Side-chain substitutions in an antibody Fv modelled against the bacterial DNA-binding protein HU-beta

The site on HU-beta posed a problem of mixed charge: an acidic stretch of helix lay a short loop away from a lysine-rich one, and a single antibody surface had to accommodate both. All structures and effects on binding described here were computed, and none was measured.

Target sequence: MTKTELVDNIAEKTGLTKKDSKQAVDAFLEVITDTLKSEATKDADERDKVQLIGFGSFEVRDRSARTGRNPQTGEELQIPARKVPAFKSGKGLKDAVNGDK

Starting Fv: VH: EVQLQESGPSLVKPSQTLSLTCSVTGDSITNNYWSWIRKFPGNKLEYMGYILNSGNTYYHPSLKSRISITRDTSKNQHYLQLSSVTTEDTATYYCANLSLDYWGEGTLVTVSA VL: DIVLTQSPATLSVTPGDSVSLSCRASQSVDLFLHWYQQKSHESPRLLIKYASKLVSGIPSRFSGSGSGTDFTLSINSVETEDFGMYFCQQDFDQPRTFGGGTKLEIK

Predicted complex (target, then binder):
Amino acid sequence: MTKTELVDNIAEKTGLTKKDSKQAVDAFLEVITDTLKSEATKDADERDKVQLIGFGSFEVRDRSARTGRNPQTGEELQIPARKVPAFKSGKGLKDAVNGDK
Amino acid sequence: EVQLQESGPSLVKPSQTLSLTCSVTGDSITNNYWSWIRKFPGNKLEYMGYILNSGNTYYHPSLKSRISITRDTSKNQHYLQLSSVTTEDTATYYCANLSLDYWGEGTLVTVSA
Amino acid sequence: DIVLTQSPATLSVTPGDSVSLSCRASQSVDLFLHWYQQKSHESPRLLIKYASKLVSGIPSRFSGSGSGTDFTLSINSVETEDFGMYFCQQDFDQPRTFGGGTKLEIK
């Protein structure tokens, strides 16, 4: 499913125009992105999530520094600690995926 | 397969209400959203409006005072009413789903004294 | 209203020719531009959805391109069954509108 198809389906379900539905989808993605960007500046124990009760949550997770290998040369290199955006599915979404079998 | 069939009068007098029925077979009308389109002489197509499963409707602004789109789920039908018709409403009328990938055969309605 | 202007109004060709039909929108419709064929005494038939997505069951000689305001329907090697009217349609904003059509006819 492409973004264009997602916008089309949202317009059908809501009765909004595809123009307004596209704006809503774009704004949704932007708000999540901006929120996680802001939360990434905080220590992990102070971060909030974008929580969609019954569906899941968007959060920032820490990933530890580690040793990797240059795929071109085979030499060891250090991979620095990073922050990663993550989605954690909720019970409602997990049940829906398994209940439709 | 989903099939749509328009029915109603082929001749309507000016100032009367044009009433058309779209009969749907091969699926429930609750599984789609439904549209009415008309084609004027000279090949001009006009999207008239639609009805959603919620019962909410959209009508073309030029028709908003005269148009009604309704449905009867027990008969698997949806309907077009266009009031106060003039000769300018002479057209072939089509029913279709919202995304316009299923069309009825079309029915010619002539508005004449 | 978003006006869709189709050109040319009529295109006279011999079977085997390749042709391009133009649709220009008065303002952006993003990718929400669709192409229909209507033969004499038939209902419109969807060919291309979202500017370029070929509908299942439509011959691969049909293709679409464009975004925003400028769109093209191409037919590679026209066949005798391809003659008829071609319409573009937008459903990005209300009211949903159709172009005036291009008639593809035998030379």

Numbering is sequential along each chain. Binder residues are marked VH or VL, and residues without a chain label belong to the target. Each variant was made from, and compared with, the best design so far, termed the template.

The first variant combined VL Y50E and VL D91N. In CDR-L2, VL Tyr50 had packed against Thr4, Glu5 and Asp8 and hydrogen-bonded to Asp8; in CDR-L3, VL Asp91 had formed a salt bridge with Lys18. The substitutions were predicted to make binding much weaker, and no reliable pose was obtained. Neutralizing the partner of Lys18 was a plausible cause, although the two changes could not be separated.

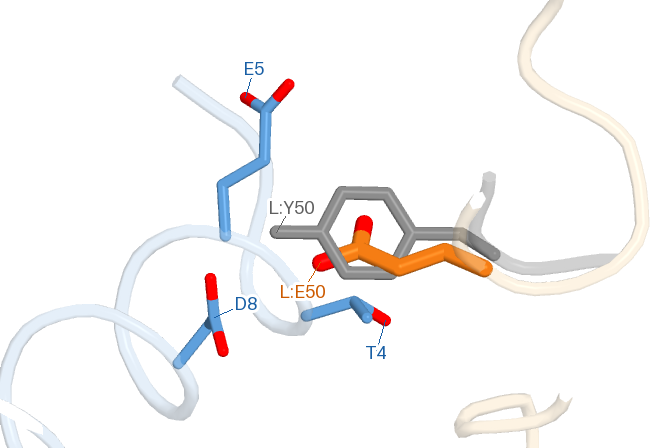
VL Y50E with Thr4, Glu5 and Asp8, showing the old side chain in gray, the new one in orange and target residues in blue. Only one of the repeated predictions is pictured each time, with dashes for its possible hydrogen bonds; the discussion ignores those that don't recur across predictions.

VL Y50R was next combined with VL F92M and VL Q94L. VL Phe92 had packed against Lys18, Lys19 and Lys22, with main-chain hydrogen bonds to Lys18 and Lys19, while VL Gln94 had rested on Thr17. For predicted binding, the combination was strongly detrimental. The complex could not be modelled with confidence, but removing aromatic rings from both sides of the site may have cost too much packing.

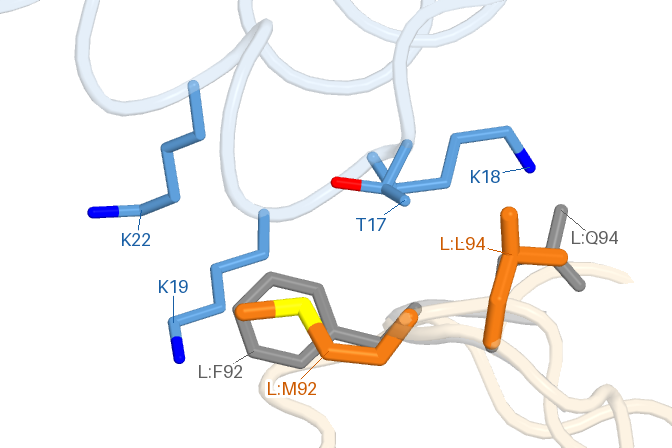
VL F92M and VL Q94L with Thr17, Lys18, Lys19 and Lys22.

Another variant carried VH Y33I, VL F32Y and VL F92E. VH Tyr33 in CDR-H1 had lain against Glu12, VL Phe32 in CDR-L1 against Thr4, Val7 and Lys18, and VL Phe92 along the lysines. The modelled interface was plausibly less stable, and the pose was uncertain. An acid at VL 92, though complementary to lysine in charge, evidently did not offset whatever packing was disturbed.

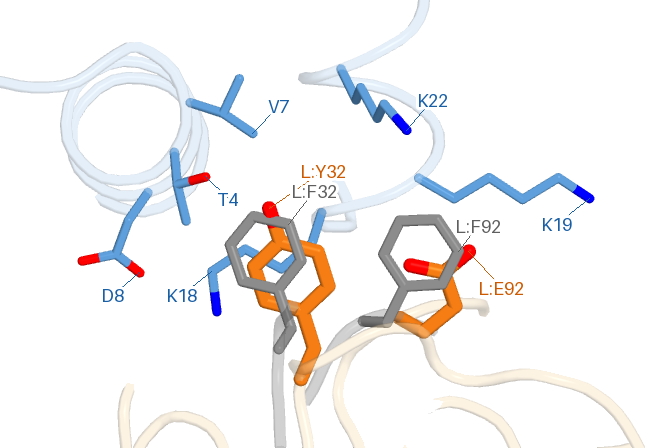
VL F92E and VL F32Y with Thr4, Val7, Asp8, Lys18, Lys19 and Lys22.

VL D30W and VL D91Q replaced the aspartates that had paired with Lys22 and Lys18, respectively. Predicted affinity fell far below that of the template, and no dependable pose emerged. Neither new side chain was charged, so the lysine-rich helix had presumably lost much of its electrostatic attraction to the binder.

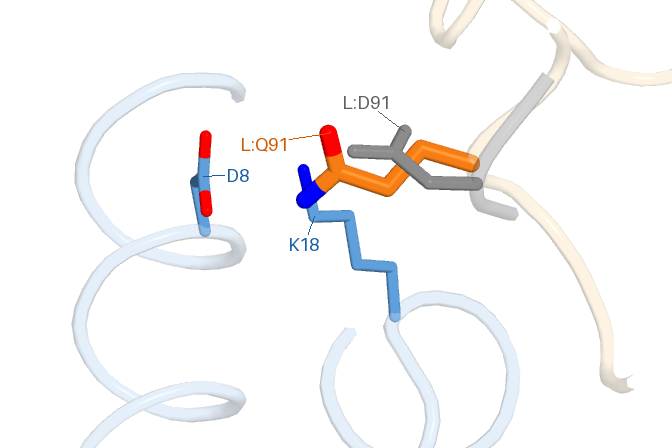
VL D91Q with Asp8 and Lys18, the variant laid onto the earlier design's pose.

VL F32Y and VL D91E altered neighbors of Lys18: the ring that also touched Thr4 and Val7, and the salt-bridging aspartate. The variant was expected to bind much less strongly than the template, and its placement was unresolved. Both changes were conservative, adding a hydroxyl and a methylene group, which suggested little spare room around Lys18 even when the charge was kept.

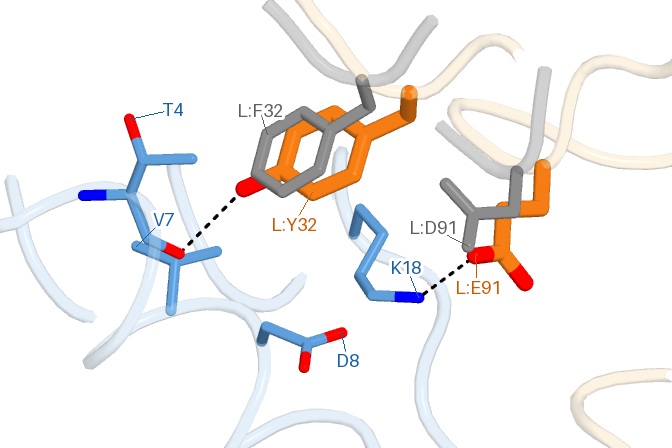
VL F32Y and VL D91E with Thr4, Val7, Asp8 and Lys18.

VL Y50S and VL Q94V replaced the tyrosine on the acidic helix and the glutamine on Thr17. They made predicted binding essentially no different, and the template was retained. VL Ser50 only grazed Thr4 and Asp8, VL Val94 still packed on Thr17, and VH Tyr33 gained a hydrogen bond to the Glu12 backbone. The ring at VL 50 thus appeared dispensable, despite its extensive contacts.

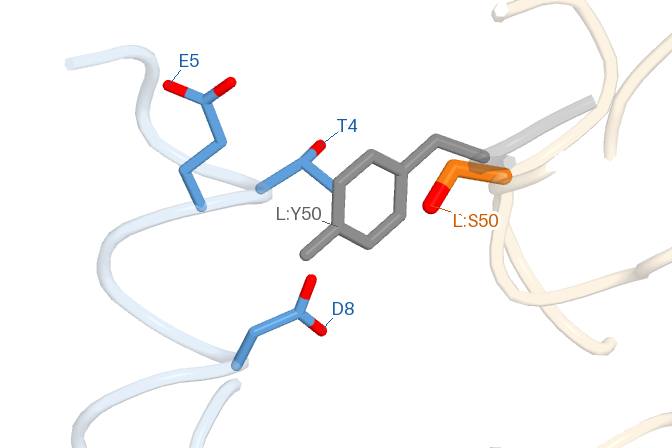
VL Y50S with Thr4, Glu5 and Asp8.

VH L98I, in CDR-H3, and VL L31Y changed leucines that had only brushed Glu12 and Thr4, respectively. For computed binding, the pair was about neutral and was not kept. VH Ile98 made no persistent contact, and VL Tyr31 remained marginal to Thr4. Probably neither change added a useful interaction or removed one.

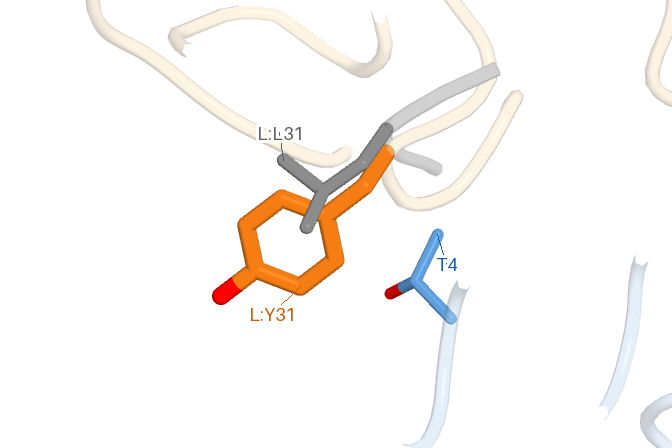
VL L31Y with Thr4.

VH Y50H and VL K53N replaced a CDR-H2 tyrosine lightly touching Gly15 and a CDR-L2 lysine paired with Glu5. The modelled interface was plausibly as stable as before, and the template stood. Neither new residue held a contact, and VL Tyr50 no longer packed on Glu5. The Glu5 salt bridge therefore seemed to contribute little, as is common for ion pairs that compete with water.

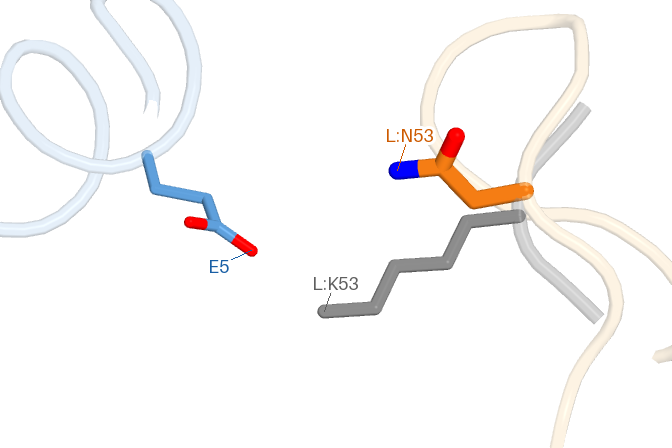
VL K53N with Glu5.

VH Y33N was combined with VH S99R in CDR-H3. VH Tyr33 had packed on Glu12, whereas VH Ser99 had made no lasting contact. Predicted affinity increased, and this variant became the template. VH Arg99 formed salt bridges with Asp8 and Glu12 and a hydrogen bond to Asn9, while VH Asn33 scarcely reached Glu12. A long, cationic side chain can span acids on successive helical turns, making the arginine the likelier contributor, though it was not tested alone.

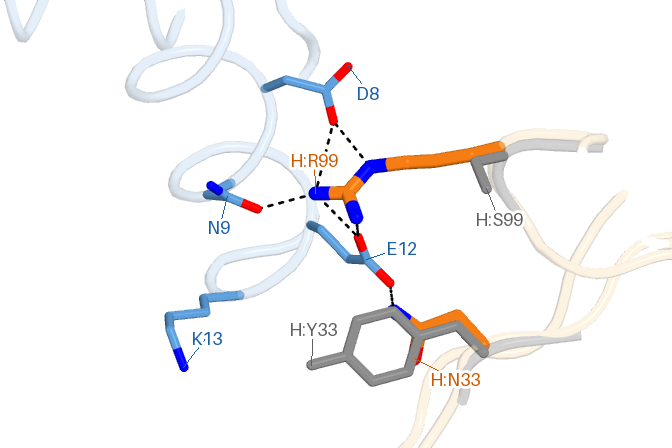
VH S99R and VH Y33N with Asp8, Asn9, Glu12 and Lys13.

VL L31F and VL D91P followed. In the new template, VL Leu31 packed on Thr4, and VL Asp91 paired with Lys18 while lying near the like charge of Asp8. The variant was predicted to bind far less strongly, with no trustworthy pose. Any relief of repulsion from Asp8 was apparently outweighed, perhaps by loss of the salt bridge or by proline distorting the loop.

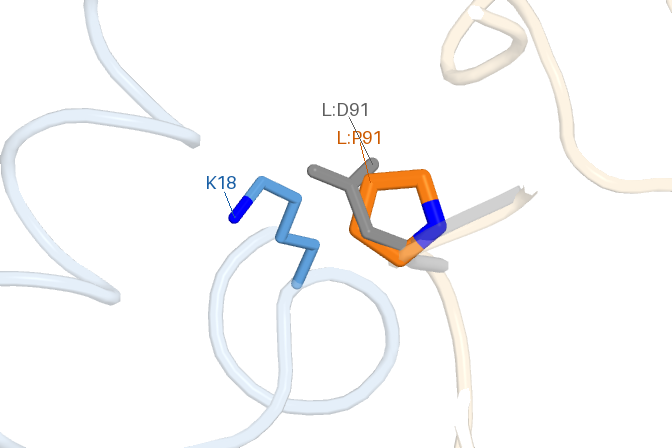
VL D91P with Lys18.

VH L98K and VL F92W replaced a leucine now packed on Glu12 and a phenylalanine now packed on Lys18 and Lys19. They made modelled binding stronger, and both were carried forward. VH Lys98 formed a salt bridge with Glu12. VL Trp92 kept the main-chain hydrogen bonds and extended its packing to Lys22. Elsewhere, VH Leu52 settled on Gly15 and VH Arg99 on Glu12, while VL Asp93 lost its packing on Lys19. Both added charge at the acidic helix and a broader ring against the lysines' hydrocarbon stems could have helped.

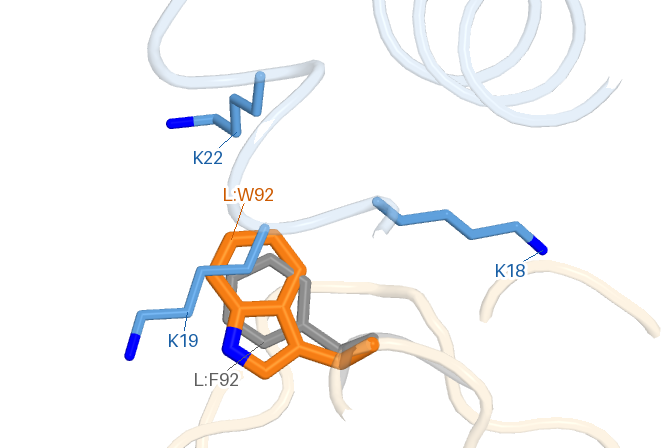
VL F92W with Lys18, Lys19 and Lys22.

VH L52M, VL Y50D and VL Q94H changed the residues lying on Gly15, on Thr4, Glu5 and Asp8, and on Thr17, respectively. For predicted binding, the set was beneficial, and it became the template. VH Met52 and VL His94 preserved their predecessors' contacts, while VL Asp50 touched only Thr4. VH Tyr50 and VH Lys98 gained hydrogen bonds to the backbone of Gly15 and Ala11, respectively, and VL Asp93 again packed on Lys19. The substituted residues' own contacts did not explain the gain, which may have reflected a slight reseating of the Fv.

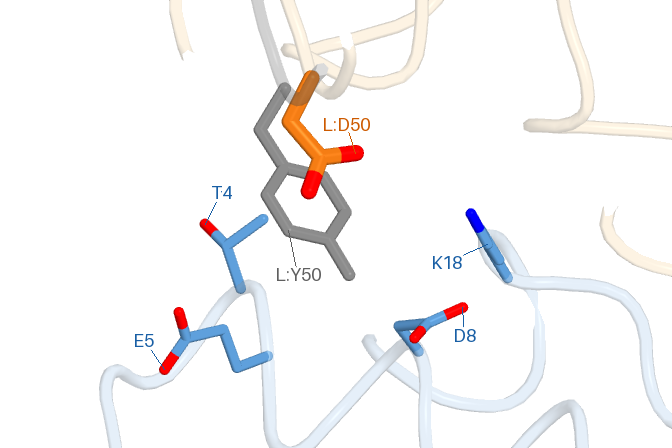
VL Y50D with Thr4, Glu5, Asp8 and Lys18.

VH K98L and VL W92E replaced the lysine bonded to Ala11 and Glu12 and the tryptophan spanning Lys18, Lys19 and Lys22. The computed interface was plausibly much less stable, and no credible pose was found. Each half of the site had lost a close partner, so either substitution could have been responsible.

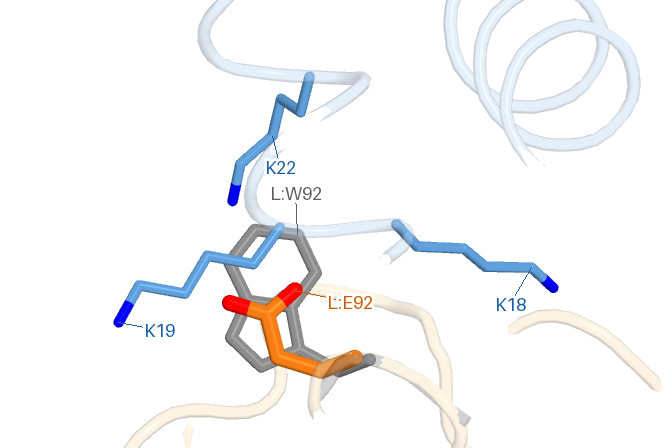
VL W92E with Lys18, Lys19 and Lys22.

VL F32L and VL D91V exchanged the ring on Thr4, Val7 and Lys18 and the acid paired with Lys18 for aliphatic side chains. Predicted affinity dropped sharply relative to the template, and the binding mode was undetermined. Hydrophobic groups alone probably could not satisfy the Lys18 ammonium group.

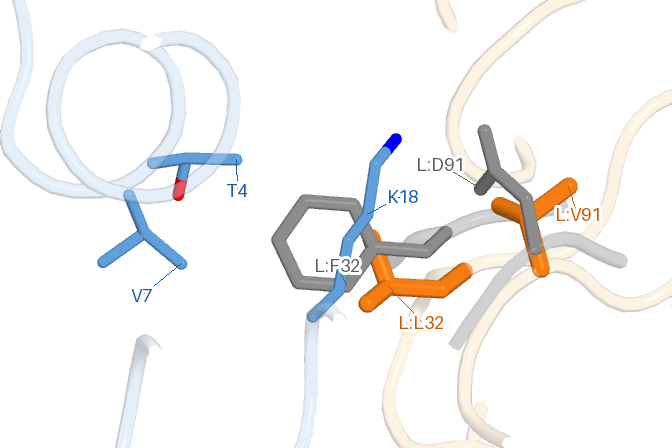
VL F32L and VL D91V with Thr4, Val7 and Lys18.

VL W92Q and VL D93A replaced the tryptophan along the lysines and the adjacent aspartate, which had formed a salt bridge with Lys19. The variant was expected to bind less strongly than the template. VL Gln92 kept its packing and main-chain hydrogen bond only with Lys19, and VL Ala93 merely grazed Thr17. Reduced coverage of Lys18 and Lys22 and the missing ion pair were both likely costs.

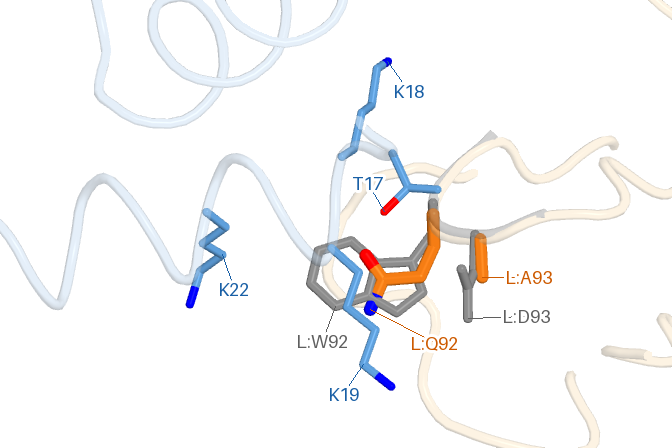
VL W92Q and VL D93A with Thr17, Lys18, Lys19 and Lys22.

VH R99K and VL W92V changed the arginine engaging Asp8, Asn9 and Glu12, and again the tryptophan. They made predicted binding weaker. VH Lys99 still paired with Asp8 and packed on Glu12 but lacked the hydrogen bond to Asn9. VL Val92 retained the main-chain bonds yet packed only on Lys19. VL Asp50 also left Thr4 and lay near the like-charged Asp8. Preserving charge and backbone bonding was apparently insufficient.

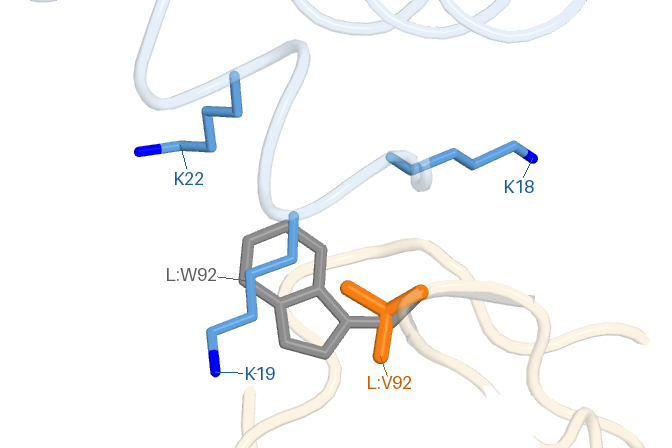
VL W92V with Lys18, Lys19 and Lys22.

VH M52L and VH K98L restored the original leucines in place of the methionine on Gly15 and the lysine bonded to Ala11 and Glu12. For modelled binding, this was strongly detrimental. VH Leu52 only skimmed Glu12, Thr14 and Gly15, VH Leu98 packed on Glu12 without polar bonds, and VL Asp50 lost Thr4. Since VH Leu52 had been present in an earlier improved design, removal of the lysine was the more likely cause, though it was not isolated.

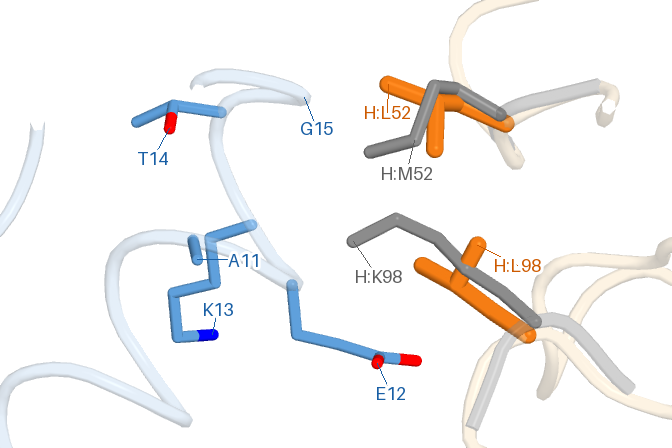
VH M52L and VH K98L with Ala11, Glu12, Lys13, Thr14 and Gly15.

The best design overall carried VH Y33N, L52M, L98K and S99R with VL Y50D, F92W and Q94H. Its predicted binding was far better than that of the starting Fv, and its interface was modelled with moderate confidence. In this model, VH Asn33 hydrogen-bonded to both the backbone and side chain of Glu12.

Final Fv: VH: EVQLQESGPSLVKPSQTLSLTCSVTGDSITNNNWSWIRKFPGNKLEYMGYIMNSGNTYYHPSLKSRISITRDTSKNQHYLQLSSVTTEDTATYYCANKRLDYWGEGTLVTVSA VL: DIVLTQSPATLSVTPGDSVSLSCRASQSVDLFLHWYQQKSHESPRLLIKDASKLVSGIPSRFSGSGSGTDFTLSINSVETEDFGMYFCQQDWDHPRTFGGGTKLEIK

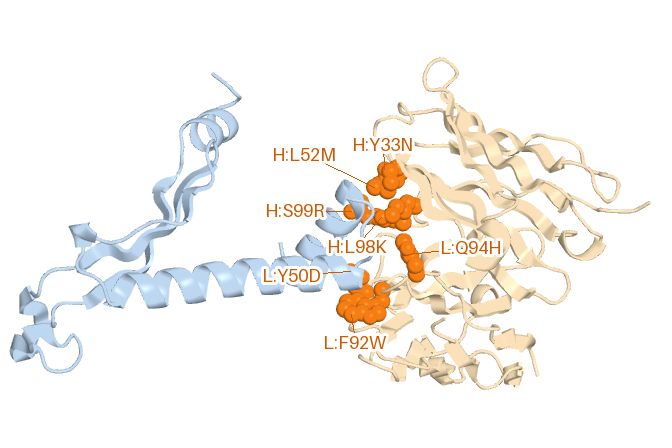
The whole final complex, with the target in pale blue, the binder in pale orange and side chains differing from the start as orange spheres.

Overall, the predictions favored matching each helix with the opposite charge, although no substitution was tested alone. On the acidic side, they favored lysine at VH 98 for Glu12 and the Ala11 backbone, and arginine at VH 99 for Asp8, Asn9 and Glu12. On the basic side, they favored aspartate at VL 91 for Lys18, phenylalanine at VL 32 against Thr4, Val7 and Lys18, and a large aromatic residue at VL 92 along the lysines, with the aspartates at VL 30 and VL 93 retained for Lys22 and Lys19. VL 50, VL 53 and VL 94 appeared more permissive. The changes to avoid, on these predictions, were replacing VL Asp91, even with glutamate, altering VL Phe32, placing a non-aromatic residue at VL 92, and removing the positive charge at VH 98.